The target was a bacterial HicB-like antitoxin of toxin-antitoxin system domain-containing protein.

Target sequence: MKSYNYPVTIKILYEKEAKEAPYIAYIPEFDVSSCGKTEEIAVKNVRQALEITIEEVKRKGNLEEFLQESGISVKKSLFSFPKIIIQPFPFYL

Starting antibody Fv (each chain numbered sequentially, with heavy and light chain residues marked HC and LC and target residues unmarked): VH: EVQLVQSGAEVKKPGSSVKVSCKASGYTIYEYRNHWVRQAPGQGLEWIGEINLLFGVIKYNQKFKDRATLTVDKSTSTAYMELSSLRSEDTAVYYCARSDLYTPANGMDVWGQGTLVTVSS VL: DIQMTQSPSSVSASVGDRVTITCKASQSLYFDPAWYQQKPGKSPKLLIYKGGILGSGVPSRFSDSGSGTDFTLTISSLQPEDFATYFCQQSSIKTSTFGGGTKVEIK

Structure prediction before any mutation:
Amino acid sequence: MKSYNYPVTIKILYEKEAKEAPYIAYIPEFDVSSCGKTEEIAVKNVRQALEITIEEVKRKGNLEEFLQESGISVKKSLFSFPKIIIQPFPFYL
Amino acid sequence: EVQLVQSGAEVKKPGSSVKVSCKASGYTIYEYRNHWVRQAPGQGLEWIGEINLLFGVIKYNQKFKDRATLTVDKSTSTAYMELSSLRSEDTAVYYCARSDLYTPANGMDVWGQGTLVTVSS
Amino acid sequence: DIQMTQSPSSVSASVGDRVTITCKASQSLYFDPAWYQQKPGKSPKLLIYKGGILGSGVPSRFSDSGSGTDFTLTISSLQPEDFATYFCQQSSIKTSTFGGGTKVEIK
Repeated sequence: MKSYNYPVTIKILYEKEAKEAPYIAYIPEFDVSSCGKTEEIAVKNVRQALEITIEEVKRKGNLEEFLQESGISVKKSLFSFPKIIIQPFPFYL
Repeated sequence: EVQLVQSGAEVKKPGSSVKVSCKASGYTIYEYRNHWVRQAPGQGLEWIGEINLLFGVIKYNQKFKDRATLTVDKSTSTAYMELSSLRSEDTAVYYCARSDLYTPANGMDVWGQGTLVTVSS
Repeated sequence: DIQMTQSPSSVSASVGDRVTITCKASQSLYFDPAWYQQKPGKSPKLLIYKGGILGSGVPSRFSDSGSGTDFTLTISSLQPEDFATYFCQQSSIKTSTFGGGTKVEIK
């Protein structure tokens, strides 16, 4: 089975009012989220949530449309991935 | 008990705006997606949009994108839908609903009772 | 946007009948649609989501099937409380769309 490394964004928030699992992780490209009691656990859990989502979509035969909506180009079984750049930007508040 | 309770019926003139409220109880409002759906008399359901407050993600049906504004006030556990430039065809029952935050594939498992908005000259 | 075409618009049926409602998407769906029941004057109720998960308190006579663009809701043995309007809903990363509804009424 061929493996692809697609770059995804993981945004993490600390929600102090959620004492059991205050770290909440979100993958904007796929609109998938999860949580954990530590940042590391929240990242692990959101990666697992995405893996589960991909497997369900693949089982239904809809993987190409799902990936294309997330920004992955699929042509003749070739994948083209977007580039993600993180840059500091100054704000005046 | 998990529930969504909406504000009362409204009668509006064309060109005005309406803001419908939806108060959540029994759960943490920002841990769910908050949807708005309307139903004109004798018609089907029409999705207006959803808000994921926690990450600041708002999705709109393109039909409403320029006129609808979705917000959530986490301090009062209340979601809001404001619709501007009202027309007679905006007469409908407006529902709020929630769905699980984890994926967009989860259905709307809790609905408000609906708010009738009547737009008449 | 993805359009959901629901058919029939209405069906007359008797208690005990098998009822099948169809939704056709304008393009292939990567998530299975959700299904809702609505009785007059009431809010919609979630019946099925994620390709066969029943909503809370939904009896097992409700099932769904389909893939790609063609999806069905089946009521295996219609009961008196099942006379209602039924809606399918697609959800994607970007948008959501309801079908036009199917009214199931007493024959």

All structures and binding effects here were computed and would need experiments to confirm them.

The first variant was HC L54N/LC I93K. HC L54 had rested against L13 and I24, and LC I93 against F30, F66 and E69. Against the starting baseline, the pair was predicted to leave binding about unchanged, and it was not kept. HC N54 retained only I24, while LC K93 traded the aromatic contacts for salt bridges to E65 and E69, so gains and losses may have cancelled.

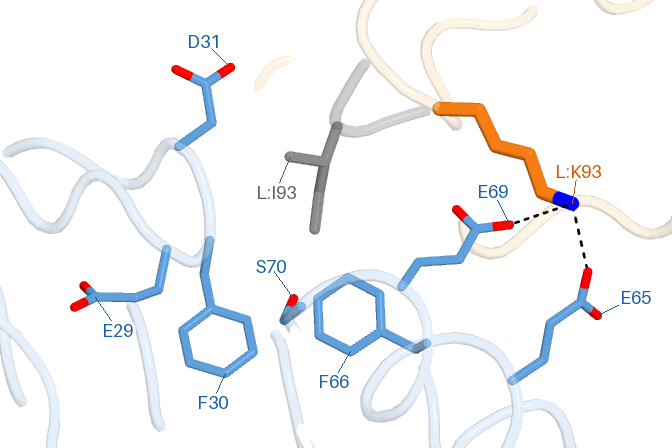
LC I93K near F30, E65, F66 and E69, with the old side chain gray, the new one orange and target residues blue. Dashes in these pictures mark polar contacts in a single prediction; the text follows the consensus of the predictions, so the two can differ.

In HC Y102L/LC S92M, the tyrosine had paired backbones with S33 and lain against S33 and S34, while the serine had only grazed E69. With both substitutions, binding was expected to decrease relative to the baseline. The complex could not be modelled reliably, leaving the cause open.

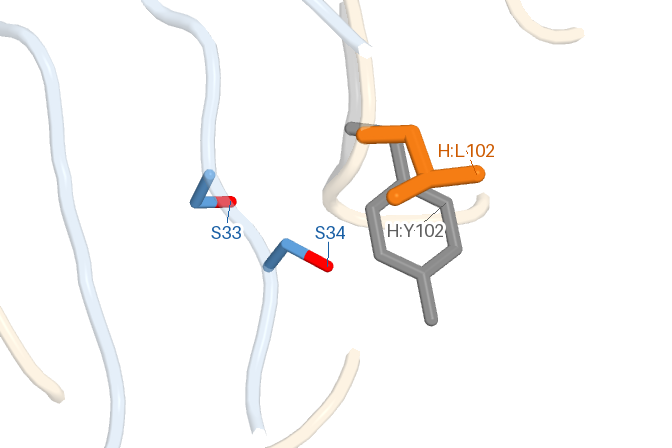
HC Y102L beside S33 and S34.

HC L101W/LC F31N replaced a leucine whose backbone hydrogen-bonded to S33 and a phenylalanine that sat against the helical residues T53, V57 and F66. The variant was dropped, with weaker predicted binding. No dependable structure emerged, though added bulk or lost hydrophobic contact could have been responsible.

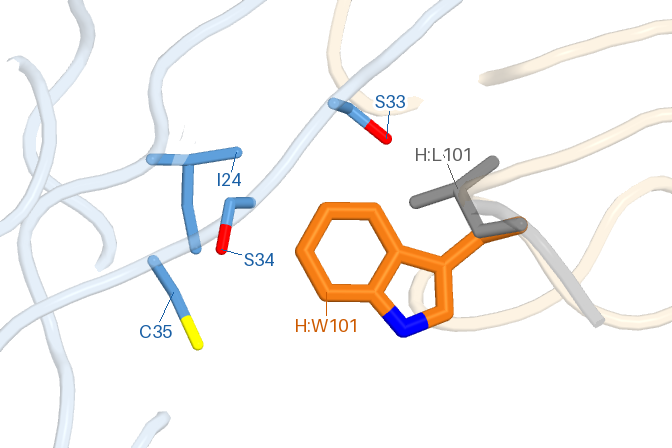
HC L101W with I24, S33, S34 and C35.

HC Y30S/LC L29K altered CDR-H1 and CDR-L1. HC Y30 had hydrogen-bonded to E15 and E17, and the LC L29 backbone to N62. When these substitutions went in, predicted affinity rose sharply, and the variant became the baseline. HC S30 kept the E15 bond, and LC K29 kept the N62 bond while adding salt bridges to E65 and E69. A positive charge beside this acidic helix probably helped, although neither substitution was tested alone.

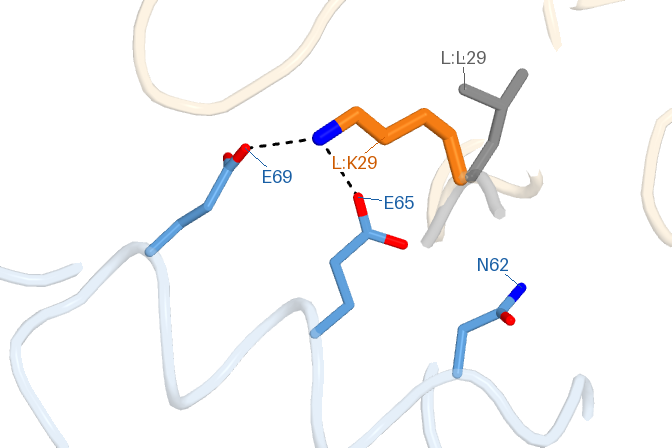
LC L29K with N62, E65 and E69.

LC K29T/K94Y replaced that salt-bridging lysine and another that only brushed E69. With these substitutions, the modelled interaction was severely undermined. LC T29 held only the backbone bond to N62, and although LC Y94 reached the E69 backbone, LC Y30 lost its E69 hydrogen bond. Removing positive charge near the glutamates was a likely cause.

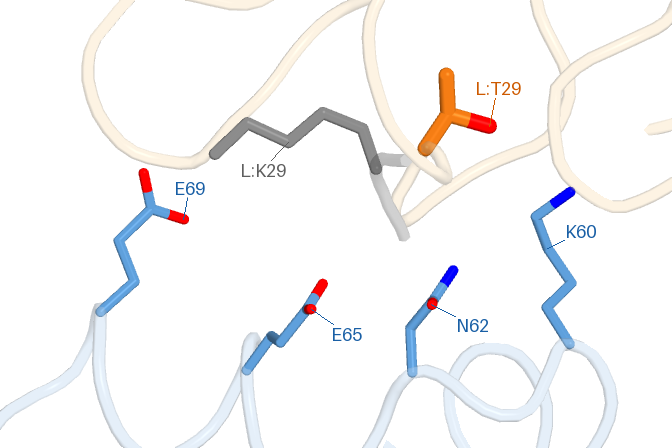
LC K29T near N62, E65 and E69.

HC F55W enlarged a CDR-H2 ring that lay across the strand residues K11, L13, I24 and Y26. The mutant's predicted binding was diminished. Tryptophan kept those neighbours and added I12 and A25, so the contacts did not explain the loss.

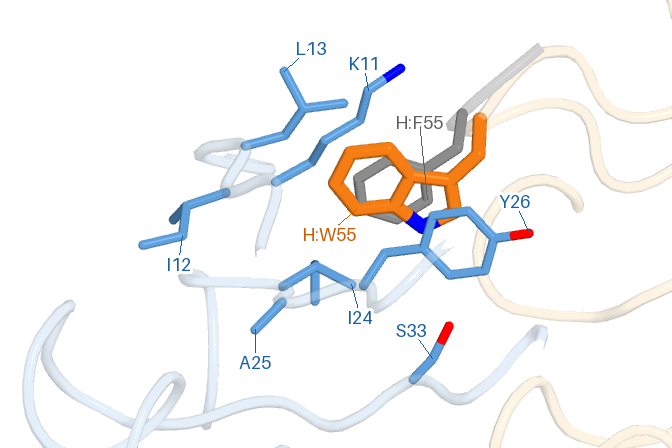
HC F55W with K11, I12, L13, I24, A25 and Y26.

In HC E31M/LC S92R, the glutamate had touched A18 and the serine had skimmed E69. Compared with the baseline, the pair was predicted to give a roughly equal binder, and it was not adopted. HC M31 reached E15, A18 and I24. LC R92 formed salt bridges to E65 and E69 while LC K29 lost its own, suggesting that one cation merely displaced the other.

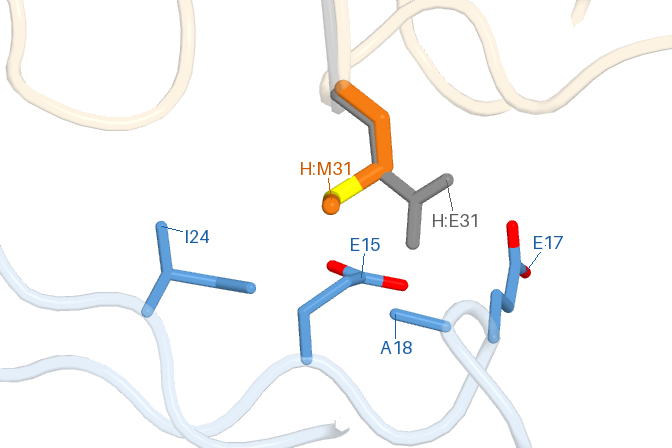
HC E31M beside E15, A18 and I24.

HC E31D shortened the same glutamate next to A18. Once it was introduced, binding was expected to fall below the baseline. The aspartate left A18 and scarcely reached E15, and HC S30 lost its E15 bond. It probably gave up useful contact while keeping a negative charge near an acidic surface.

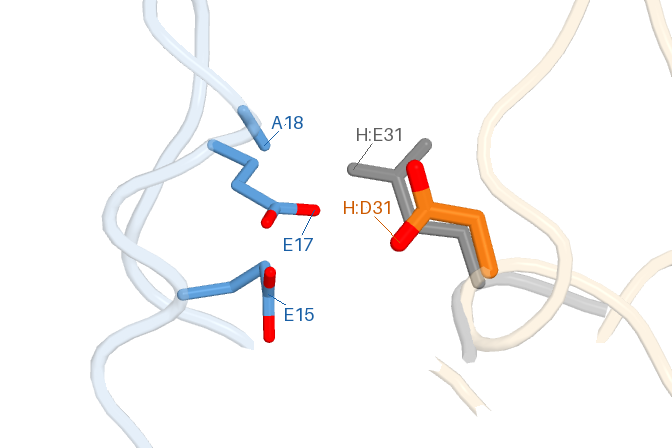
HC E31D beside E15, E17 and A18.

HC K59N replaced the CDR-H2 lysine that formed a salt bridge with target D31. This variant was discarded, as it was predicted to bind far worse. Its binding geometry was uncertain, but loss of the charge pair was the simplest explanation.

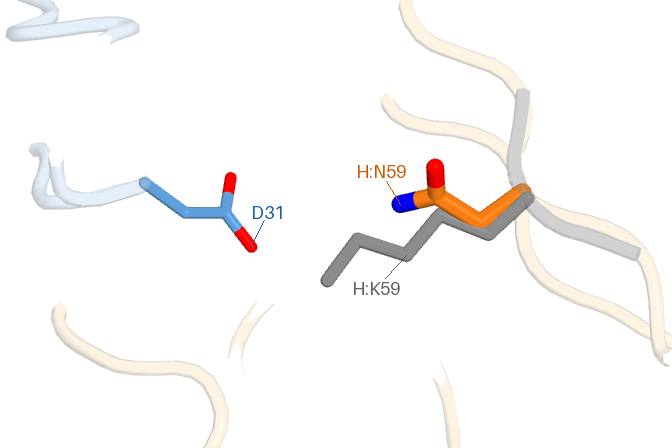
HC K59N and target D31.

LC K29N/I93D changed the lysine paired with E65 and E69 and the isoleucine against F30, F66 and E69. When both were put into the binder, computed affinity fell steeply. No trustworthy arrangement was found. Removing a cation and placing an anion near acidic and aromatic residues could both have hurt.

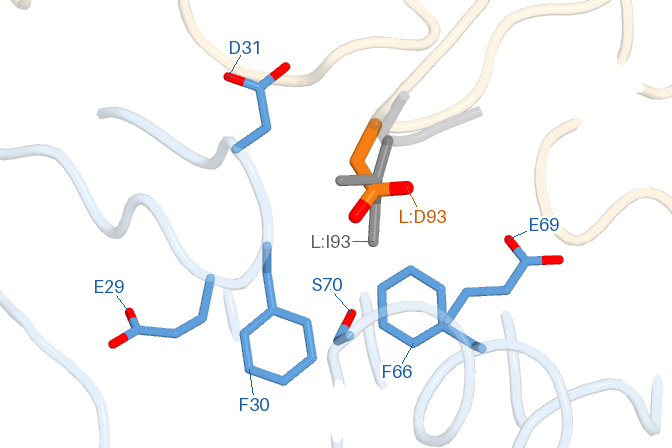
LC I93D among target E29, F30, D31, F66 and E69.

LC Y30F removed the hydroxyl from a tyrosine that touched V57, E65 and F66 and hydrogen-bonded to E69. Owing to this substitution, the predicted interaction was weakened. The ring kept its neighbours and added N62, but its hydrogen bond disappeared. New bonds to E69 from LC S92 and the LC I93 backbone apparently did not compensate.

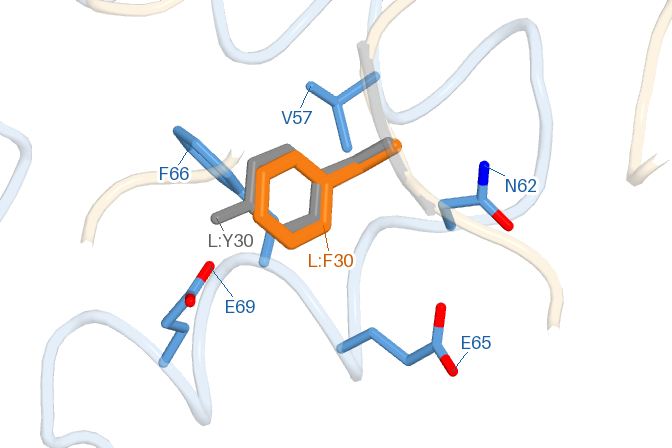
LC Y30F with V57, N62, E65, F66 and E69.

HC K59L put a hydrophobic side chain in place of the lysine paired with target D31. Modelled binding of the mutant was greatly diminished. Leucine made no lasting target contact. Since asparagine had also fared badly, the positive charge was probably what mattered.

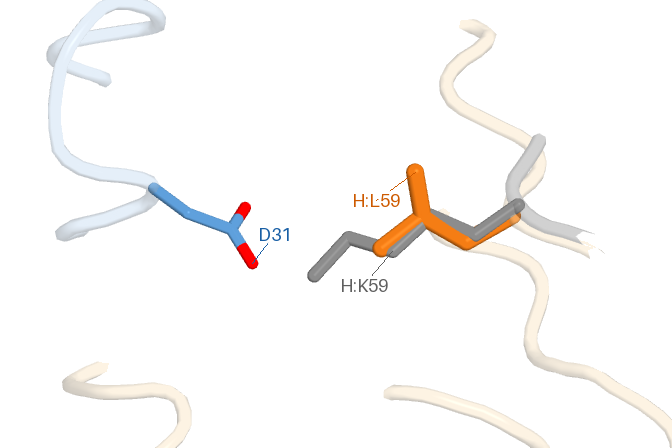
HC K59L and target D31.

LC F31W/I93Y enlarged two residues that bordered F66, the first also touching T53 and V57, the second F30 and E69. Against the baseline, the pair was predicted to make a much poorer binder. The Fv could not be placed with confidence, so crowding at this hydrophobic patch remained a guess.

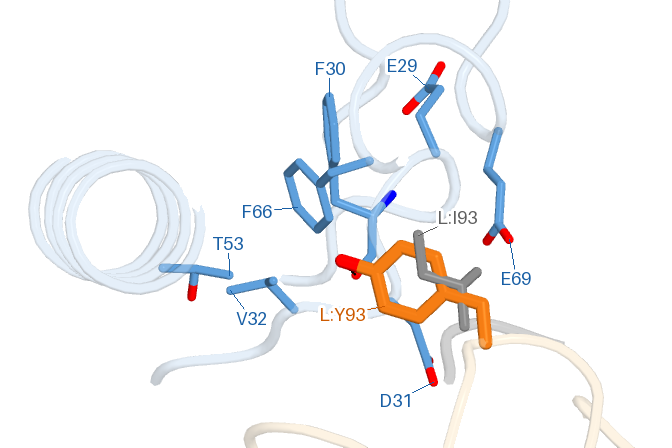
LC I93Y near F30, T53, F66 and E69.

HC L54Y replaced the leucine resting on L13 and I24. With tyrosine there, binding was expected to drop far below the baseline. The ring added contact with E15, but HC S30 lost its E15 bond, HC E31 left A18, and LC K29 lost its E69 salt bridge. The extra bulk may have shifted the whole Fv.

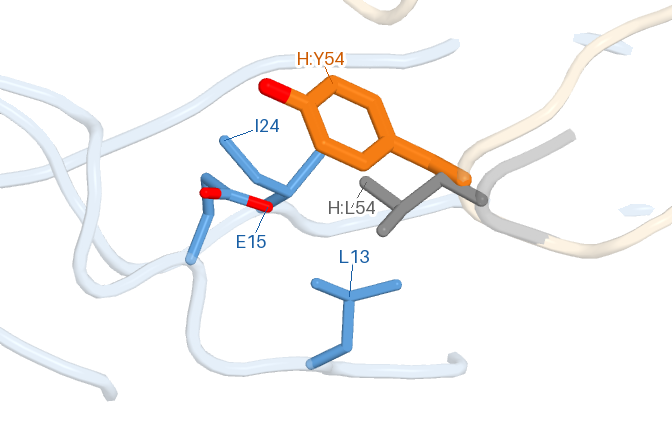
HC L54Y with L13, E15 and I24.

LC D32Q neutralised a CDR-L1 aspartate that formed a salt bridge with K60. The variant was a keeper, predicted to bind better, and became the baseline. Glutamine stayed against K60 and hydrogen-bonded to its backbone, LC K29 now paired backbones with N62, and LC I93 reached S70. Shedding a negative charge near a largely acidic surface may also have helped.

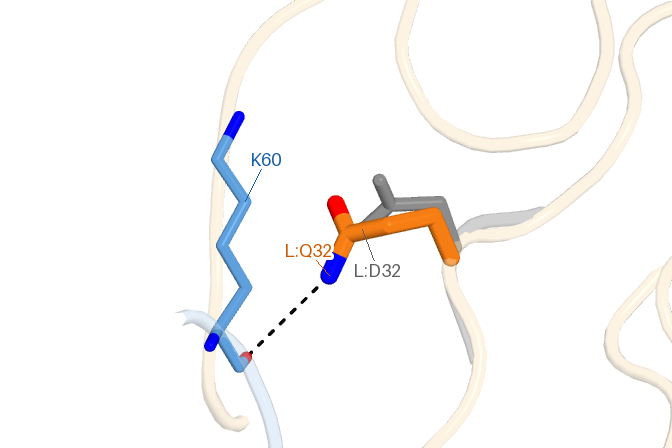
LC D32Q and K60.

In HC F55I/LC S28L, the phenylalanine had covered K11, L13, I24 and Y26, whereas the serine had lightly touched N62 and E65. When the pair was introduced, predicted affinity fell sharply. There was no reliable model of the complex. Losing the ring's broad contact was a plausible cause, but could not be separated from LC S28L.

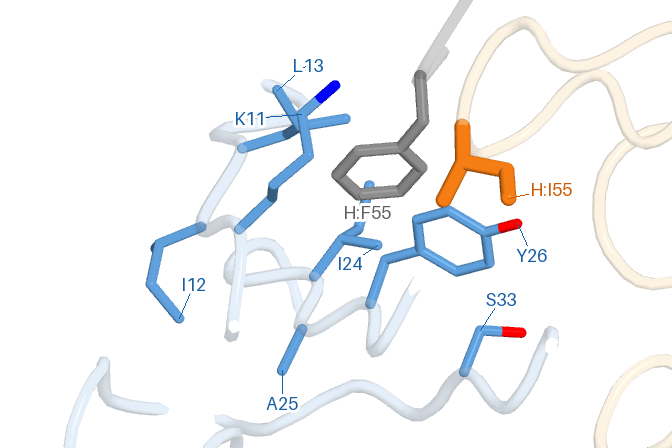
HC F55I with K11, L13, I24 and Y26.

HC E31L replaced the glutamate touching A18 with leucine. Due to this substitution, the computed interaction was reinforced, and it was kept. Leucine contacted E15, A18 and I24, and HC T28 gained a hydrogen bond to E17 as HC S30 lost its bond to E15. A nonpolar side chain probably suited this spot better than an acid. Methionine had made the same contacts without a net gain, but had been tested only alongside LC S92R.

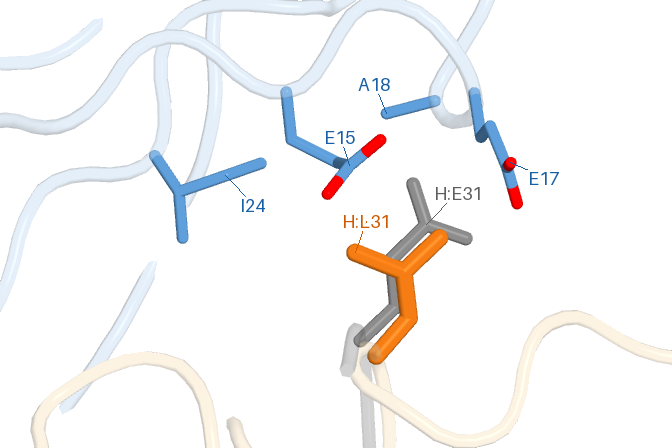
HC E31L with E15, E17, A18 and I24.

The best design carried HC Y30S/E31L and LC L29K/D32Q. Its interface was modelled with confidence, and it was predicted to bind far better than the starting Fv.

Final sequence: VH: EVQLVQSGAEVKKPGSSVKVSCKASGYTISLYRNHWVRQAPGQGLEWIGEINLLFGVIKYNQKFKDRATLTVDKSTSTAYMELSSLRSEDTAVYYCARSDLYTPANGMDVWGQGTLVTVSS VL: DIQMTQSPSSVSASVGDRVTITCKASQSKYFQPAWYQQKPGKSPKLLIYKGGILGSGVPSRFSDSGSGTDFTLTISSLQPEDFATYFCQQSSIKTSTFGGGTKVEIK

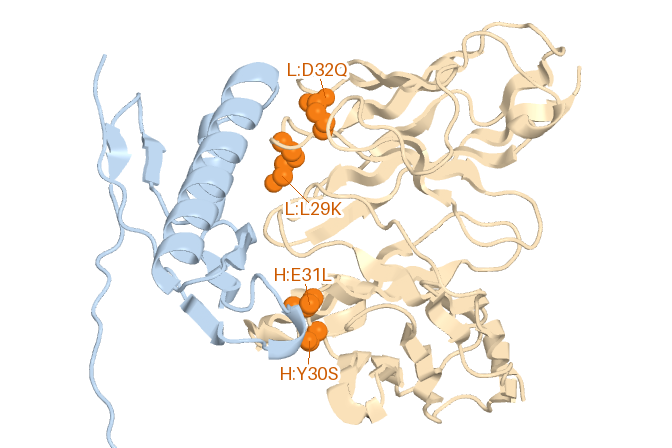
The final complex, with the target pale blue, the binder pale orange and side chains that differ from the start as orange spheres.

Overall, the predictions favored positive charge facing the target's acids, with HC K59 at D31 and, on evidence from paired substitutions, LC K29 at E65 and E69. HC R33 and HC K74 also formed salt bridges, to D31 and E15, but were never varied. On the target's strands, the preferred side chains were leucine at HC 54 and phenylalanine at HC 55, while the HC L101 and HC Y102 backbones held S33. Around V57 and F66, the best models kept hydrophobic LC F31 and LC I93, with LC Y30 supplying a hydroxyl for E69. Neutral residues were favored over acids at HC 31 (leucine) and LC 32 (glutamine), even at the cost of the K60 salt bridge.

The predictions argued against neutralising HC K59, removing the LC Y30 hydroxyl, or putting larger aromatics at HC 54 and HC 55, where extra contacts came with weaker modelled binding. Variants that added a cation at LC 92 or LC 93 brought no net gain.